# A nanobody against an archaeal PRC-barrel protein

Our target is a PRC-barrel domain-containing protein from Archaea.

Target sequence: MTGVTKGERVDAKGIVGKTIVGKSGKKIGTVEDLIYEVRTGELVYLAIKNATAYANTFQFEKSDEGFEEIPYSAVISIGDFVVVAEEDII

Starting nanobody, numbered sequentially like the target: EVQLVESGGGLVQPGGSLRLSCAASGFTFSDYWMSWVRQAPGKGLEWVADISQDGSEKYYVDSVKGRFTISRDNAKKSLYLQMNSLRAEDTAVYYCARIRKDGIPFLYFRHRGQGTLVTVSS

Predicted starting complex, target first:
Amino acid sequence: MTGVTKGERVDAKGIVGKTIVGKSGKKIGTVEDLIYEVRTGELVYLAIKNATAYANTFQFEKSDEGFEEIPYSAVISIGDFVVVAEEDII
Amino acid sequence: EVQLVESGGGLVQPGGSLRLSCAASGFTFSDYWMSWVRQAPGKGLEWVADISQDGSEKYYVDSVKGRFTISRDNAKKSLYLQMNSLRAEDTAVYYCARIRKDGIPFLYFRHRGQGTLVTVSS
Repeated sequence: MTGVTKGERVDAKGIVGKTIVGKSGKKIGTVEDLIYEVRTGELVYLAIKNATAYANTFQFEKSDEGFEEIPYSAVISIGDFVVVAEEDII
Repeated sequence: EVQLVESGGGLVQPGGSLRLSCAASGFTFSDYWMSWVRQAPGKGLEWVADISQDGSEKYYVDSVKGRFTISRDNAKKSLYLQMNSLRAEDTAVYYCARIRKDGIPFLYFRHRGQGTLVTVSS
């Protein structure tokens, strides 16, 4: 199992707009926004947009603004795509 | 759409004072706790202060206690940070943030404005 390690640096501006895919190779959606916990400064959720039909099979938590959220702990890697573990999405 | 616009930053000498403002729109301002956070060059976000919906509860990071005062005016949909006795380590871009209704203070990257730069330097 590969998760995002604490030592990995990722530019926040470079994540917004990236395509999100599962380990299955199936497209889930696009990163709409990054959600940080204010008191720790940690990235805790990705808000998504353009959810695919595949993504509609999940039961996402929603932000106060109504965007579906993926916990950042579900992110495996970030490159040209954001790869997430589907089993870690609620 | 939620919008938060910060202003009032500038260059100030150590020991000086500045008052920051945050204009809120696109949500019912009085329903939410609000926060000030800051980001020094090359560093992560640092929490500064929280204020409750009616302003009756205020919390500060230890490094600013006694020097900074958070306040709000719900009629004007505005949040304020009075900063006195400024120090070089207070140099940062300051952002206001809306605390999520579930009680965990979250900052949404796209909902922060450009911030307002405070530079404390001789």

Every structure and binding outcome here is computed, and nothing has been measured.

## CDR2 and CDR1

We begin with D50E, in the binder's CDR2, and predicted affinity is essentially unchanged. Aspartate forms a salt bridge with target R39, and glutamate, one carbon longer, does the same. The starting sequence remains our working design.

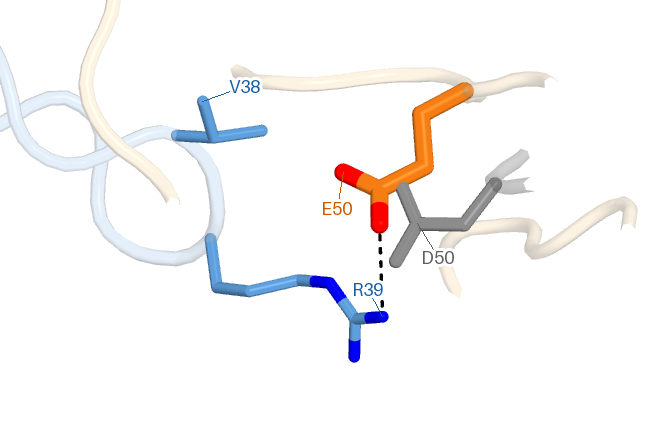
D50E beside target V38 and R39, with the old side chain gray, the new one orange and target residues blue. Each close-up shows one of several predicted models, with close polar atoms joined by dashes; a bond that most other predictions lack is treated as absent in the text.

S35T, in CDR1, also performs about the same in silico. Serine only grazes target V38, and threonine's extra methyl group does little to change that. We keep serine.

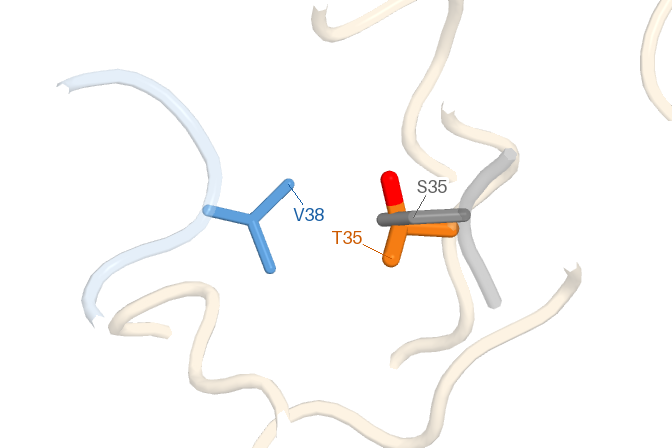
S35T with target V38.

## CDR3 and CDR1

Now to CDR3, where Y108W is expected to be a weaker binder. Tyrosine rests against target I35 and S63, while the tryptophan variant cannot be placed reliably. Perhaps the larger ring fits poorly, but we have no new contacts to check that against.

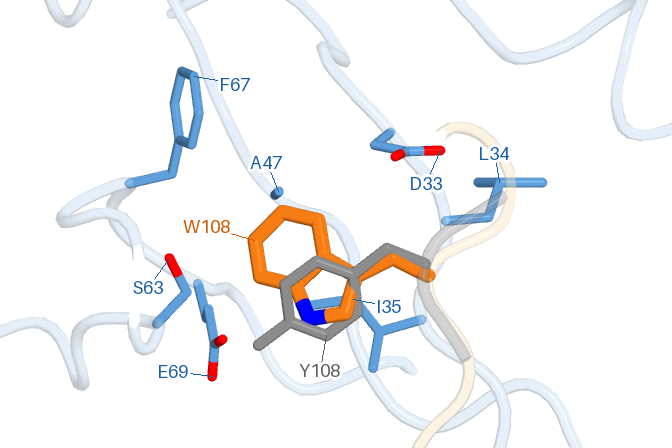
Y108W among target D33, I35, S63 and F67.

With F106I, two residues earlier, predicted affinity holds steady. Phenylalanine touches target I35, E37, V44 and Y45, and isoleucine retains only I35, with some contacts shifting elsewhere. The ring seems dispensable, but without a gain the working design stays as it is.

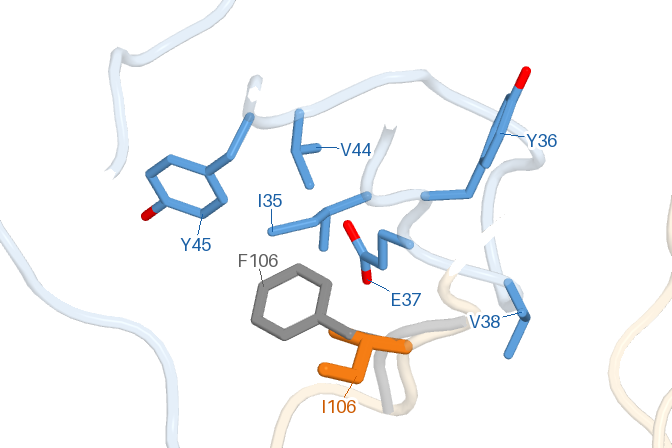
F106I with target I35, E37, V44 and Y45.

Next door, P105I underperforms in silico. Proline nestles against target V38, and their backbones share a hydrogen bond. Isoleucine yields no trustworthy model of the complex, so we can only suspect that proline's rigidity shapes the loop for that bond.

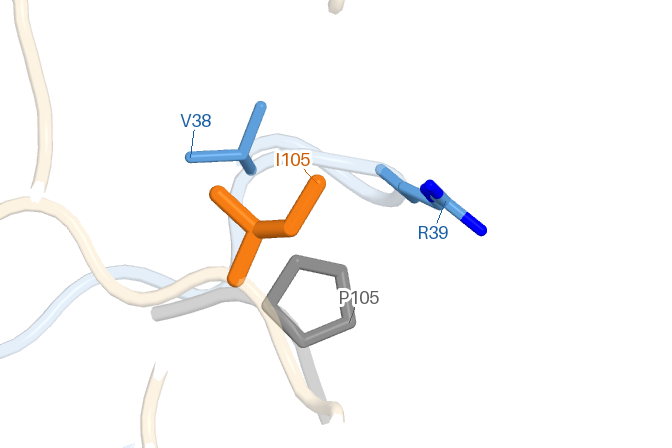
P105I beside target V38 and R39.

Back in CDR1, S35M makes no appreciable difference to predicted affinity. Methionine reaches far enough to lie against target V38, which serine only brushes. So an added contact need not bring a benefit, and again we keep serine.

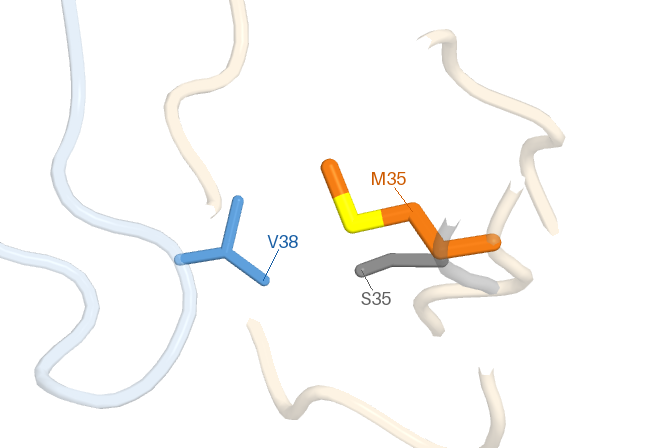
S35M with target V38.

When we try Y108L in CDR3, predicted affinity decreases. The variant's placement is too uncertain to say what becomes of tyrosine's contacts with target I35 and S63. Since leucine is smaller and tryptophan larger, excess bulk cannot explain both results. Tyrosine's particular shape or its hydroxyl may matter.

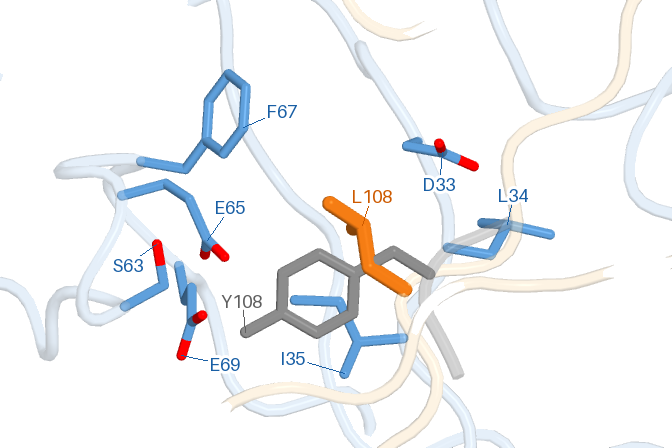
Y108L among target D33, I35, S63 and E65.

The CDR1 mutation Y32L comes out level with the working design in silico. Neither residue makes a lasting contact with the target. Elsewhere, binder R98 gains a salt bridge to target D64 and binder W47 loses touch with target V38, to no net advantage. Tyrosine stays.

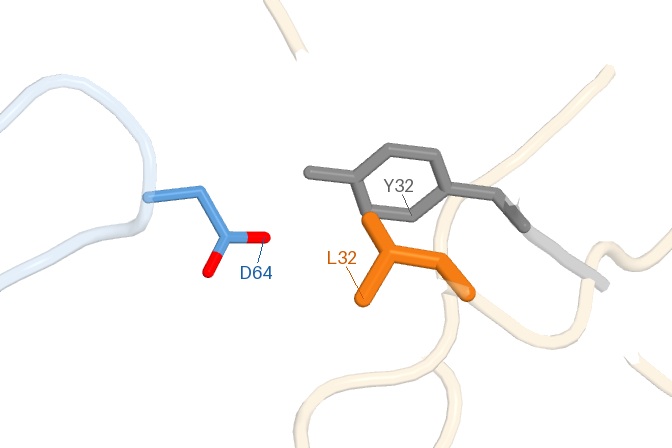
Y32L with target D64.

## CDR3 along the target strand

F106P is expected to bind more weakly. It removes the ring that meets target I35, E37, V44 and Y45, and no dependable binding arrangement emerges. Recall that isoleucine is tolerated here, so the likelier problem is proline's constrained backbone, right beside the stretch that pairs with the target's strand.

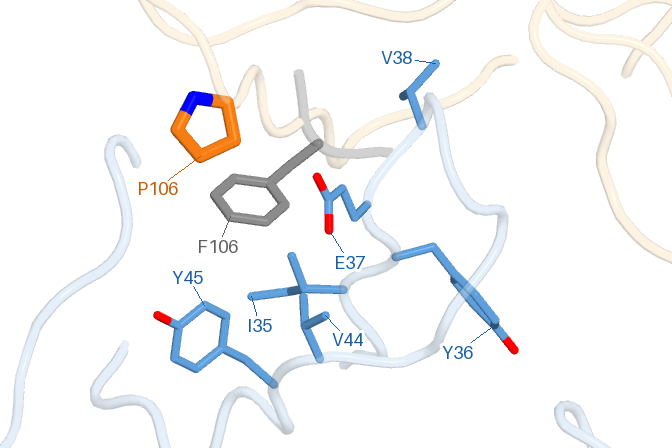
F106P overlaid on the earlier design's pose, with target I35, E37, V44 and Y45.

One position along, we try L107F, and predicted affinity increases. Leucine contributes a backbone hydrogen bond with target Y36. Phenylalanine preserves it and also lays its side chain against target Y36 and V38, while binder I99 picks up a contact with that same valine. The broad ring plausibly covers this hydrophobic patch more fully. L107F enters the working design.

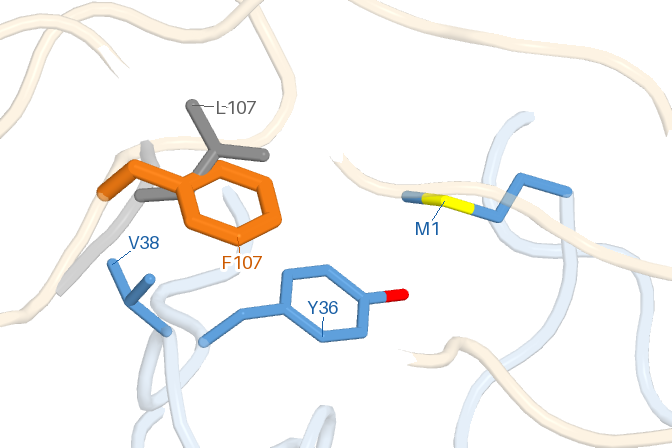
L107F with target M1, Y36 and V38.

On this new background, Y108K underperforms in silico. Tyrosine now touches target D33, I35 and the loop from S63 to E65, hydrogen bonding to S63 and D64. The lysine variant has no reliable placement. Despite the acidic surroundings, a flexible positive side chain apparently cannot replace a ring with a polar tip.

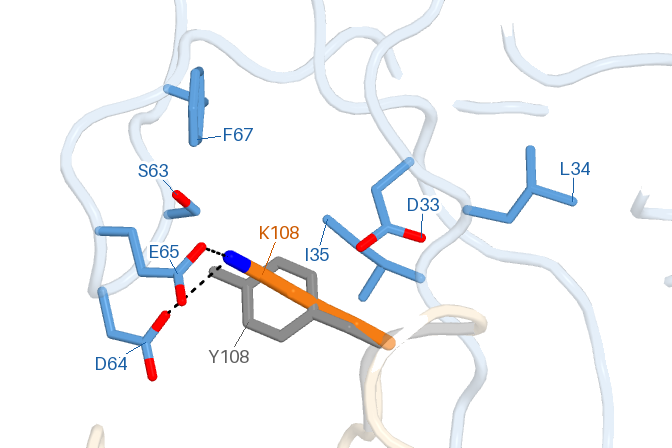
Y108K among target D33, I35, S63, D64 and E65.

Its neighbor gives us F109L, which is expected to be a stronger binder. Leucine keeps the backbone hydrogen bonds to target D33 and L34 and the packing against A12, L34 and Y36, giving up only K13. Farther off, binder K101 and Y108 gain hydrogen bonds to target D64, and a like-charge encounter between that aspartate and binder D102 disappears. The smaller side chain may let the loop settle more comfortably. We carry F109L forward.

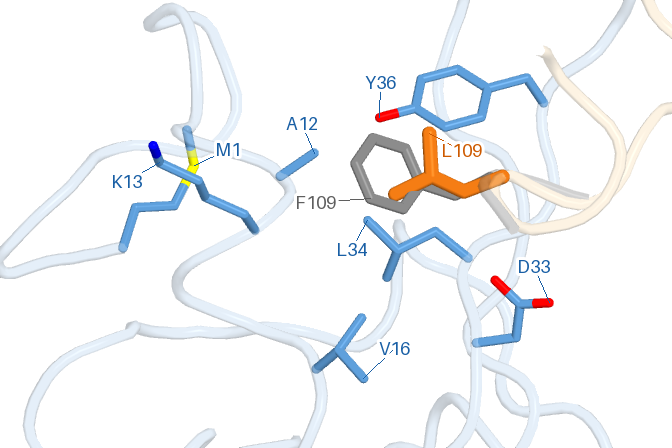
F109L with target A12, K13, D33, L34 and Y36.

With F107N, predicted affinity decreases sharply. We remove the ring that covers target Y36 and V38, and the complex can no longer be modelled with confidence. A small polar amide probably suits this patch poorly, which fits the order we have seen: phenylalanine, then leucine, then asparagine.

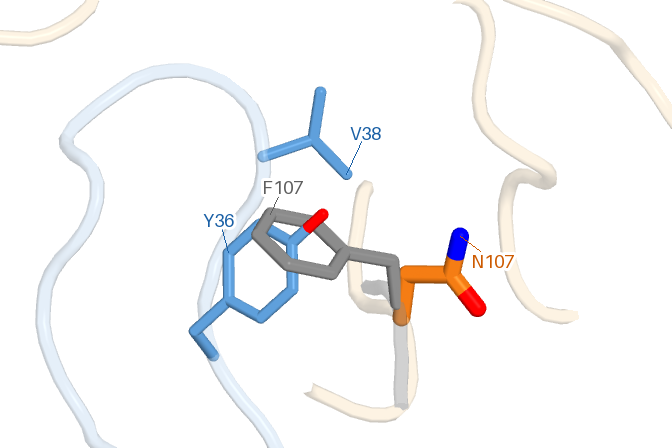
F107N beside target Y36 and V38.

L109G underperforms the working design in silico. The backbone hydrogen bonds to target D33 and L34 survive, but glycine has no side chain to set against A12, L34 and Y36. Binder framework residue L45 also parts from target Y36. This suggests that the backbone pairing benefits from hydrophobic support, and leucine stays.

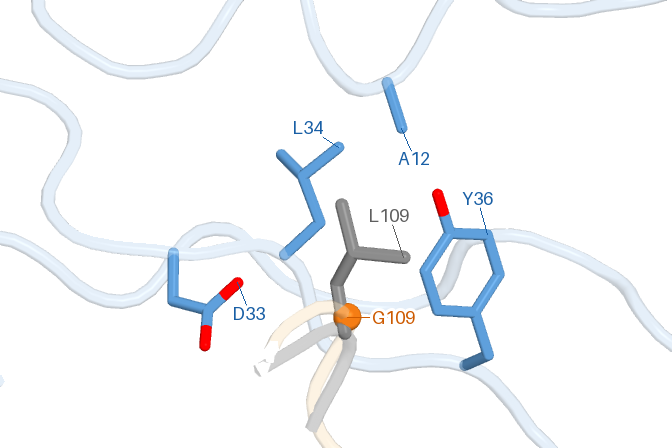
L109G with target A12, D33, L34 and Y36.

Next comes F106K, and it outperforms the working design in silico. Lysine retains the contacts with target I35, Y36 and Y45 and lets go of E37 and V44. Its hydrocarbon stem may supply enough packing, as isoleucine seems to, while its charge suits an acidic target. No salt bridge to the lysine appears, though, so the contacts alone do not explain the gain. F106K joins the working design.

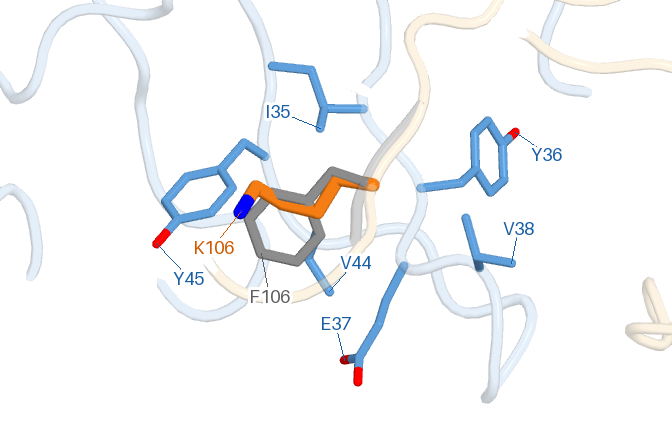
F106K among target I35, Y36, E37, V44 and Y45.

Toward the end of CDR3, R110K leaves predicted affinity about where it was. Arginine forms salt bridges with target E32 and D33. Lysine keeps the first, adds a hydrogen bond to the backbone of E32, and maintains the packing and backbone hydrogen bond with D33. Either positive residue seems to serve, and we retain arginine.

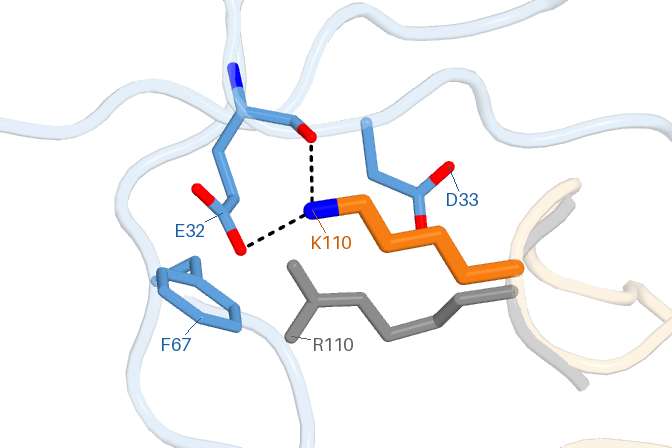
R110K with target E32, D33 and F67.

## The whole interface

The best design carries F106K/L107F/F109L. It is expected to be a far stronger binder than the starting nanobody, although confidence in its modelled interface is only moderate.

Final sequence: EVQLVESGGGLVQPGGSLRLSCAASGFTFSDYWMSWVRQAPGKGLEWVADISQDGSEKYYVDSVKGRFTISRDNAKKSLYLQMNSLRAEDTAVYYCARIRKDGIPKFYLRHRGQGTLVTVSS

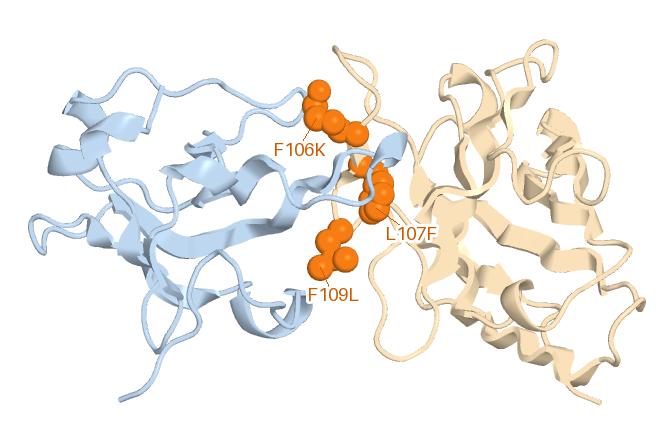
The final complex, with the target pale blue, the binder pale orange and the F106K/L107F/F109L side chains as orange spheres.

So what does this target want? The predictions favor a CDR3 that runs along target residues E32 to V38, held by backbone hydrogen bonds from binder positions 105, 107, 109 and 110. On that backbone, they favor phenylalanine at 107 to cover target Y36 and V38, and a medium-sized hydrophobic residue at 109, where leucine beats both phenylalanine and glycine. They also favor keeping proline at 105 and tyrosine at 108, which links the target's strand to its loop around S63 and D64.

Binder position 106 is more permissive, with lysine the best of those tried. Around this core, the models pair opposite charges: either acidic residue at binder position 50 for target R39, and arginine or lysine at binder position 110 for target E32. The CDR1 mutations tried make little difference.

As for what to avoid in the binder, the predictions point to isoleucine at 105, proline at 106, a small polar residue at 107, tryptophan, leucine or lysine at 108, and loss of the side chain at 109.